# A minibinder against Flavobacterium isocitrate dehydrogenase

A phenylalanine on one helix of the target lay ringed by binder side chains, near a strand that paired edge to edge with the binder's sheet. The target was isocitrate dehydrogenase from Flavobacterium, possibly a single domain of it, and the binder was a 65-residue miniprotein with three strands and a helix. All structures and changes in binding described here were computed, and none was observed experimentally.

Target sequence: MQNEKTPQKFVLIDGTFTPEEAKEVITNLLEFKVQFHNRENFSSEIRQGKGNEKSVQRRDQLLKTKDNFTDFIAGIPSGQPLHIQSVIHIELDVCSAI

Starting binder: EEAEARFEIEVYTKKNKGGGYELGFFFRLKYGDEEPEYYFVFNFKSKEEMERVLREVLAIIARFQ

Here is the predicted structure of the unmutated complex.
């Protein structure tokens, strides 16, 4: 086997977003995290029998984070382009031969 | 030349030594004197599940392409 594990860096986006577009991306990412985290807590709850109090606290904290970014973006003039640099770092594992 | 308004996003995948997988992402806005940022990590037992979630995150990031 001659292939070595190759760390890869990919540019996803190199351009601009409007503040509204950045707001959409950030809020959707945070909402995605909230939904994923809620599902993770549900699975742990079934296994351990614990209640949902930690899920409620984490949701509240993420909502505050969302509000903080929304307030920050609201302070950016709507015509101000945001220069975006988006990068993925993928640690490519040696794939098992199937 | 101008201090610019920037939006930075980084996405990471990592195989842990114990056999699990991490998918992390980071974003930062920069405007004026402030640079609010946020970072978190998802953990998975299987590579396939991590890759599925990675595709969902990438779709969100690339929404306006």
């Amino acid at each position: 086997m001659q292939n070595e594990k190759t760390p890869q860096k990919f540019v996803l986006i190199d351009g601009t977003f409007t503040p509204e577009e950045a707001k959409e991306v950030i809020t959707n990412l945070l909402e995605f995290k909230v939904q994923f985290h809620n599902r993770e807590n549900f699975s742990s709850e079934i296994r351990q029998g614990k209640g949902n109090e930690k899920s409620v606290q984490r949701r509240d904290q993420l909502l505050k984070t969302k509000d903080n970014f929304t307030d920050f973006i609201a302070g950016i003039p709507s015509g101000q382009p945001l220069h975006i640099q988006s990068v993925i770092h993928i640690e490519l594992d040696v794939c098992s031969a199937i | 030349e101008e201090a610019e308004a920037r939006f930075e996003i980084e996405v990471y995948t990592k195989k842990n030594k114990g056999g699990g997988y991490e998918l992390g992402f980071f974003f930062r806005l920069k405007y004026g004197d402030e640079e609010p940022e946020y970072y978190f990590v998802f953990n998975f037992k299987s590579k396939e599940e991590m890759e599925r979630v990675l595709r969902e995150v990438l779709a969100i990031i690339a929404r306006f392409q």

Each step made one or more swaps in the parent sequence, the best binder up to that point. Swapped residues always belong to the binder.

## The third strand near the target's lysine

The first step put leucine in place of Phe40, a third-strand residue lying against the target's Lys33. Computed binding went down sharply, and the variant could not be placed on the target with confidence. A flat ring may have covered the lysine's hydrocarbon stem in a way that leucine could not.

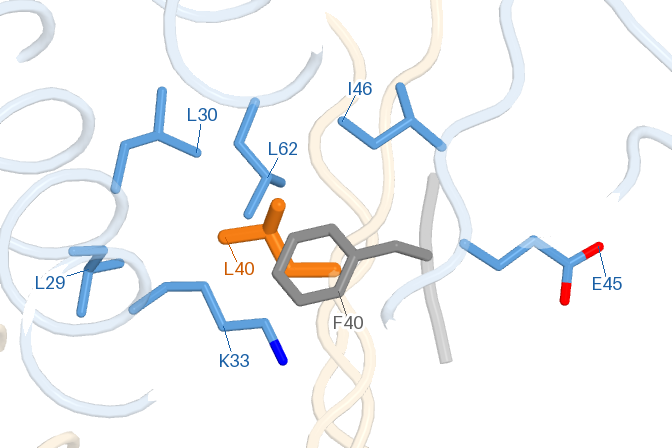
Leucine in place of Phe40 near the target's Leu29, Leu30 and Lys33, with the old side chain gray, the new one orange and target residues blue. These views use one predicted model apiece and draw its polar contacts as dashes; only those that persist from model to model count as bonds in the text.

## The paired strands and the binder's helix

Next came valine in place of Thr13, a first-strand residue hydrogen-bonded to the backbone of the target's His89 and Glu91, with leucine in place of Ile61, a helix residue touching the target's Leu29. The variant scored level with the parent sequence. Val13 met the target's Ile88 and Ile90, while Leu61 left Leu29 for the target's Ile13, so gains and losses may have cancelled.

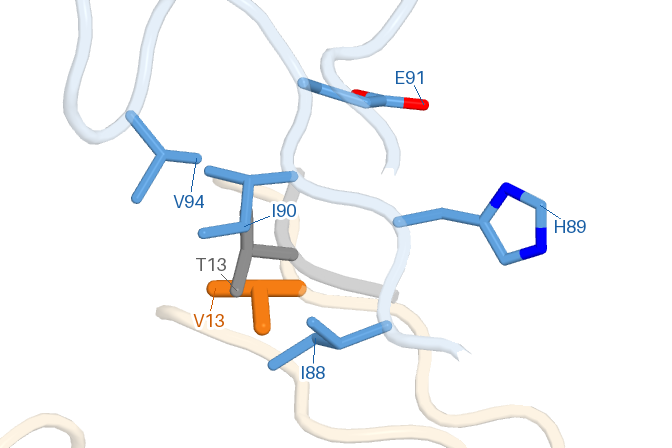
Valine in place of Thr13 beside the target's Ile88, His89, Ile90 and Glu91.

Isoleucine was then tried in place of Val11, which paired through its backbone with the target's Val87 and His89 and rested on Ile88. Computed binding hardly moved. Isoleucine kept the same partners, suggesting that either of these branched, strand-favoring side chains would serve.

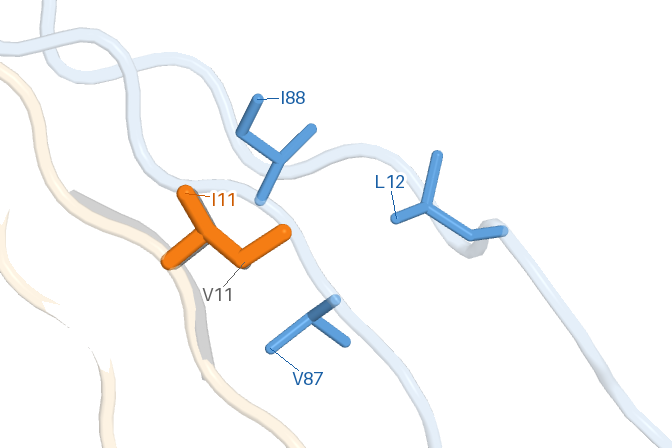
Isoleucine in place of Val11 near the target's Leu12, Val87 and Ile88.

Valine in place of Thr13, the neighbor of the target's His89 and Glu91, was also tested alone. This variant was predicted to bind better and became the parent sequence. Val13 touched the target's Ile88 and paired backbone to backbone with both His89 and Glu91. Exchanging a hydroxyl for a methyl preserved the residue's shape while probably suiting the nonpolar neighbor better. By implication, Leu61 had offset this benefit earlier.

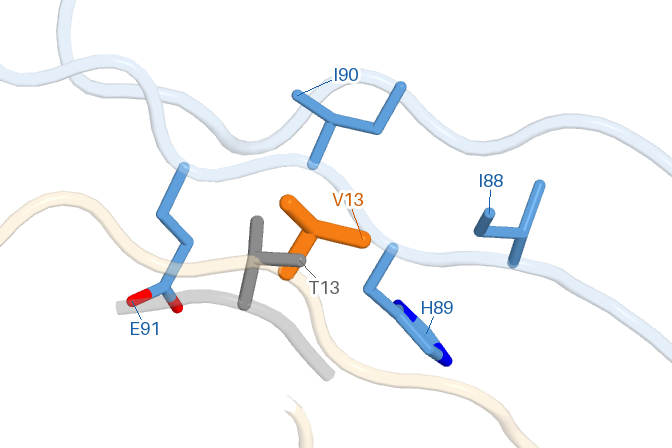
Valine in place of Thr13 along the target's strand from Ile88 to Glu91.

The following step put leucine in place of Phe7, a first-strand residue nestled among the target's Phe17, Ala22, Val25, Ile26 and Ile84, and tyrosine in place of Phe64, a helix residue against the target's Phe17, Glu21, Glu24 and Val25. The pair was superior by the score and was kept. Leu7 held on to Ala22, Ile26 and Ile84, and Tyr64 added a hydrogen bond to Glu24. Either that bond or an easier fit in the pocket could have been responsible.

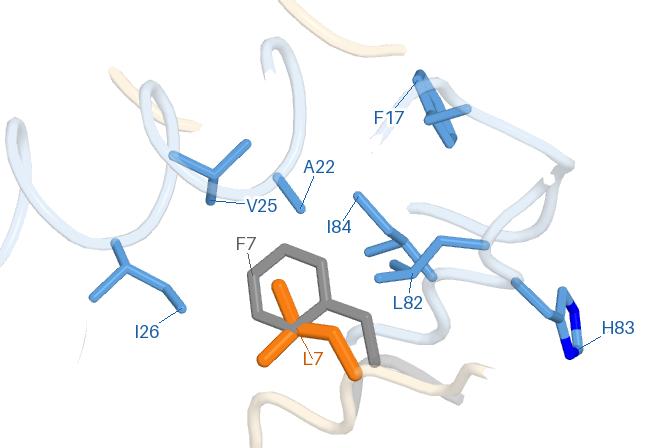
Leucine in place of Phe7 among the target's Phe17, Ala22, Val25, Ile26 and Ile84.

## The sheet over the target's helices

One step combined glycine in place of Ala3, a loop residue whose backbone bonded to the target's Gln80; lysine in place of Phe27, which touched the target's Leu29 and Phe69 from the second strand; and aspartate in place of Glu56, a helix residue on the target's Phe32. It scored far below the parent sequence and yielded no reliable binding arrangement. Burying a charge at position 27 was the likeliest cause, although it was not tested alone.

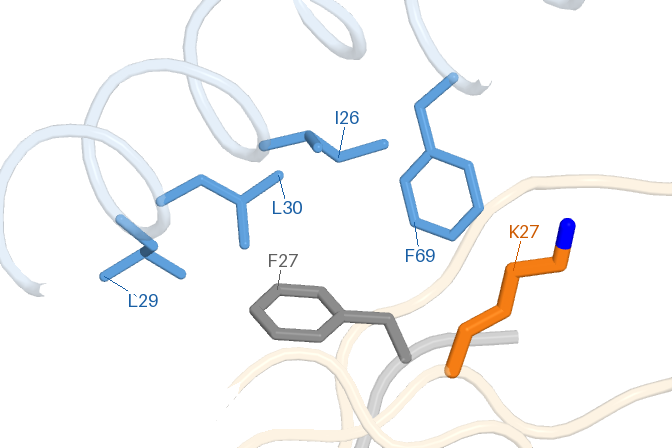
Lysine in place of Phe27, overlaid on the parent's pose, near the target's Ile26, Leu29, Leu30 and Phe69.

Further along the second strand, lysine was put in place of Tyr31, which lay against the target's Phe72, Ile76, Pro77 and Gln80. The variant was predicted to bind much worse, and its position on the target was uncertain. A flexible, charged chain was presumably a poor substitute for a broad ring on this largely nonpolar patch.

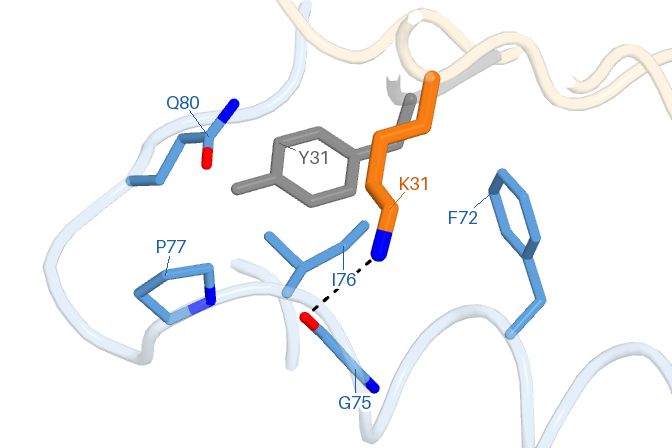
Lysine in place of Tyr31 beside the target's Phe72, Ile76, Pro77 and Gln80.

On the third strand, threonine went in place of Tyr38, which spanned the target's Leu30, Leu62, Thr65 and Phe69, and glutamate in place of Val41, whose backbone bonded to the target's Lys33. Methionine in place of Lys47, a helix residue without a lasting target contact, accompanied them. Computed binding was essentially unchanged. Thr38 reached only Thr65 and Phe69, Glu41 kept the backbone bond, and Met47 found no partner. The ring at position 38 seemed dispensable, unless the other swaps compensated.

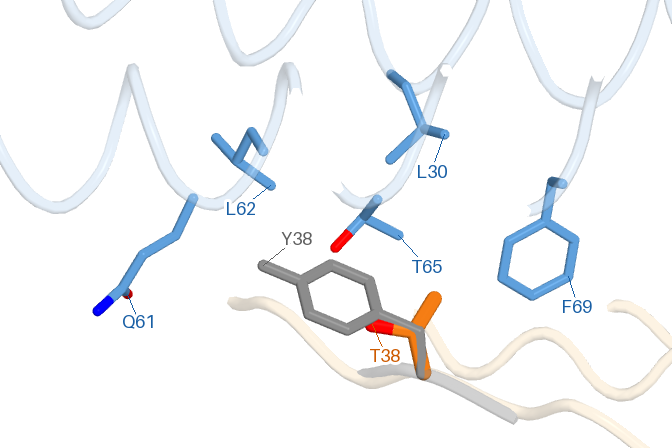
Threonine in place of Tyr38 near the target's Leu30, Leu62, Thr65 and Phe69.

## The first strand and the rim of the site

Another step brought histidine in place of Glu4, a loop residue with no stable target partner; serine in place of Ala5, which touched the target's Gln80 and Leu82 and paired with His83; and aspartate in place of Glu34, on the target's Phe72. The result was far inferior by the score, with no trustworthy model of the complex. A hydroxyl beside Leu82 may have unsettled the start of the strand pairing, but the swaps could not be separated.

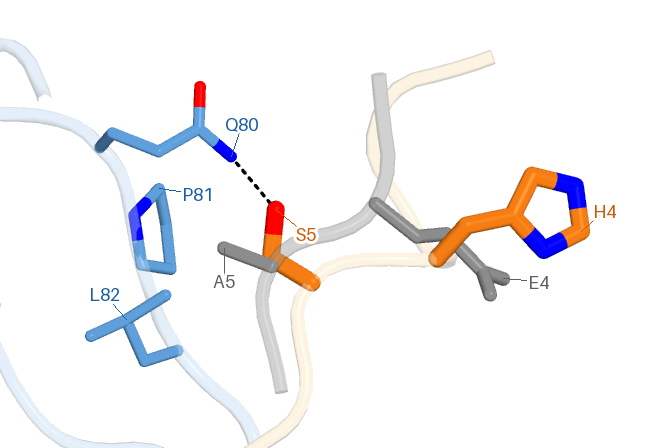
Serine in place of Ala5 and histidine in place of Glu4 by the target's Gln80, Pro81 and Leu82.

Aspartate in place of Val11, in the paired strand against the target's Ile88, was combined with valine in place of Glu56, on the target's Phe32. Computed binding went down steeply. The binder shifted, neither new residue kept a consistent contact, and its Ala5 lost the pairing with the target's His83. Aspartate, charged and poorly suited to strands, was the more plausible cause at a position that had accepted isoleucine.

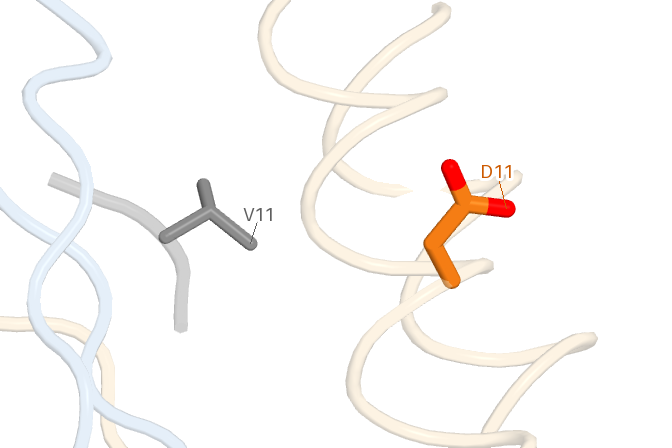
Aspartate in place of Val11, with the parent overlaid on the variant's pose and no target residue near enough to draw.

The next swaps were arginine in place of Lys14, a first-strand residue beside the target's Glu91, and isoleucine in place of Pro36, a third-strand residue on the target's Phe69 and Phe72. The variant scored above the parent sequence and replaced it. Arg14 formed a salt bridge with Glu91, and Ile36 extended its reach to the target's Asn68. Isoleucine also restored the backbone NH that proline lacks, which may have steadied the sheet. Either swap could have supplied the gain.

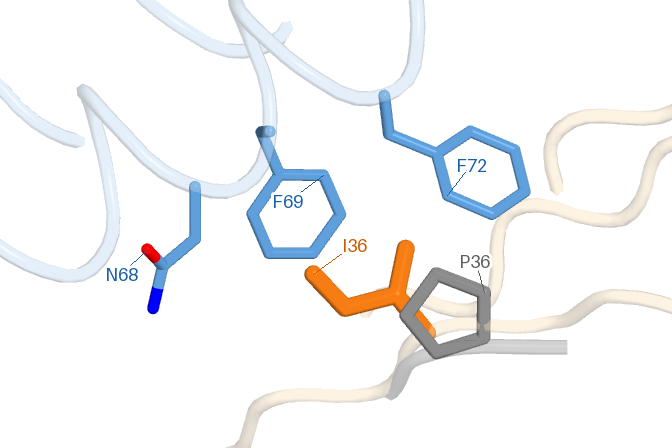
Isoleucine in place of Pro36 against the target's Asn68, Phe69 and Phe72.

At the binder's C-terminus, asparagine was put in place of Gln65, which touched the target's Leu12 and hydrogen-bonded to its backbone. The variant was predicted to bind about equally well. The shorter amide only grazed Leu12, so this terminal bond apparently contributed little.

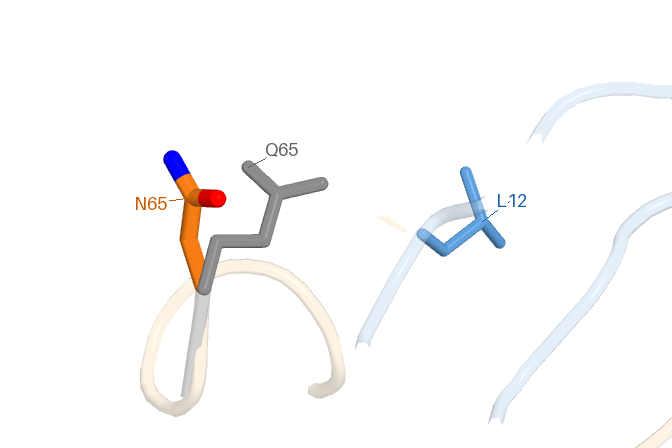
Asparagine in place of Gln65 near the target's Leu12.

Leucine in place of Tyr12, a first-strand residue on the target's His89, was paired with asparagine in place of Leu54, a helix residue that brushed the target's Ile88. Predicted binding was much worse. The new leucine still touched His89, but Asn54 had no persistent partner, and the binder's Val13 lost contact with Ile88. A polar residue at position 54 may have disturbed the binder's own core, though losing the tyrosine ring could also have mattered.

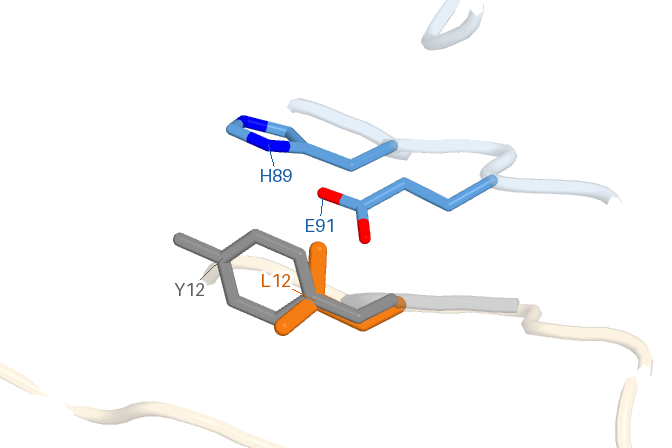
Leucine in place of Tyr12 beside the target's His89 and Glu91.

A further step put asparagine in place of Glu8, arginine in place of Lys15 and valine in place of Glu35, strand residues that only skimmed the target's Gln85, Leu92 and Phe72, respectively. Computed binding went up, and all three were carried forward. The new side chains were just as peripheral, with Arg15 now brushing the target's Glu91 and Val94, so the contacts did not explain the gain.

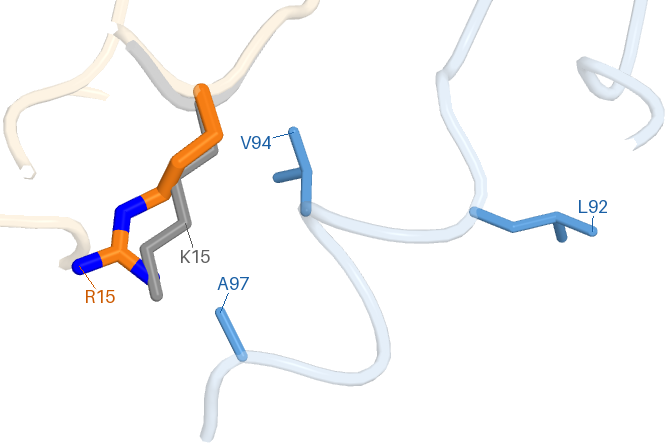
Arginine in place of Lys15 near the target's Leu92, Val94 and Ala97.

## The nonpolar face of the binder's sheet

Proline was introduced in place of Ala3, by then only lightly touching the target's Gln80, with phenylalanine in place of Ile36, on the target's Asn68, Phe69 and Phe72. The variant was inferior by the score. Pro3 made a backbone bond to Gln80 and Phe36 additionally reached the target's Thr65, but the binder's Tyr31 lost Phe72, and its Ile9 and Phe27 lost the target's Leu29. The larger ring may have displaced neighboring contacts, although proline could have shared the blame.

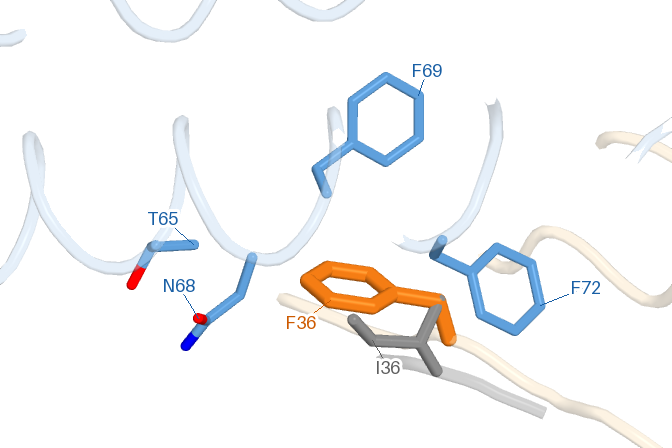
Phenylalanine in place of Ile36 among the target's Thr65, Asn68, Phe69 and Phe72.

Valine in place of Ile9, a first-strand residue touching the target's Val25, Leu29 and Ser86, came with serine in place of Glu34, on the target's Phe72. The variant scored about the same as the parent sequence, which was retained. Val9 kept the strand pairing but lost Val25 and Leu29, while Ser34 still touched Phe72. The binder's Leu7 picked up Val25, perhaps making up the difference.

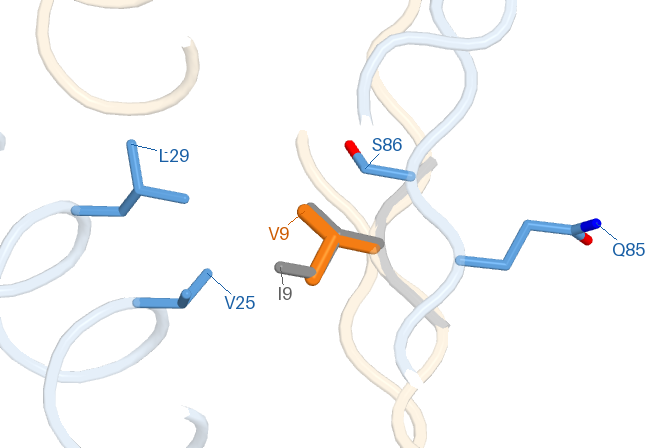
Valine in place of Ile9 near the target's Val25, Leu29, Gln85 and Ser86.

## What the predictions favored

The best design carried Leu7, Asn8, Val13, Arg14, Arg15, Val35, Ile36 and Tyr64. It was predicted to bind far better than the starting binder, and its interface was modelled with confidence.

Final binder: EEAEARLNIEVYVRRNKGGGYELGFFFRLKYGDEVIEYYFVFNFKSKEEMERVLREVLAIIARYQ

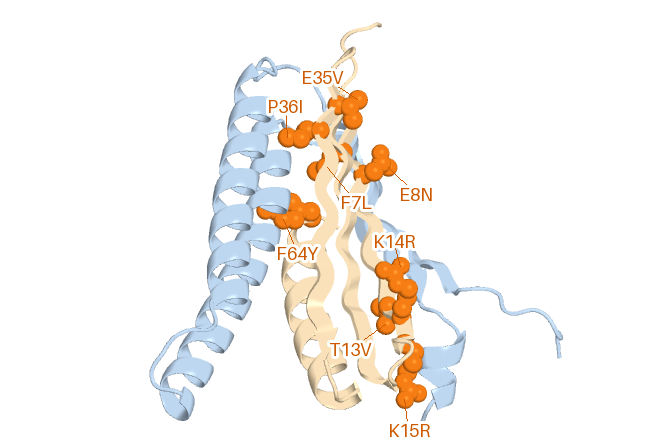
The final complex, with the target pale blue, the binder pale orange and side chains that differ from the start as orange spheres.

The predictions favored a binder strand paired with the target from His83 to Glu91, with nonpolar residues at binder positions 5, 7, 9, 11 and 13. Valine and isoleucine were interchangeable at 11 and apparently at 9, and valine was preferred to threonine at 13. Across the sheet, they favored aromatic rings at binder positions 31 and 40, and probably 27, covering the target's Phe72, Lys33 and Phe69, respectively. The binder's Phe42, Val53, Val57 and Ile60 surrounded the target's Phe32 but were never varied.

Isoleucine at binder position 36, tyrosine at 64 facing the target's Glu24, and arginine at 14 beside its Glu91 belonged to favored combinations, without individual proof. The changes to avoid were loss of the rings at 31 and 40 and, on evidence from combined swaps only, charge at 11 or 27, polar residues at 5 or 54, and extra bulk at 36.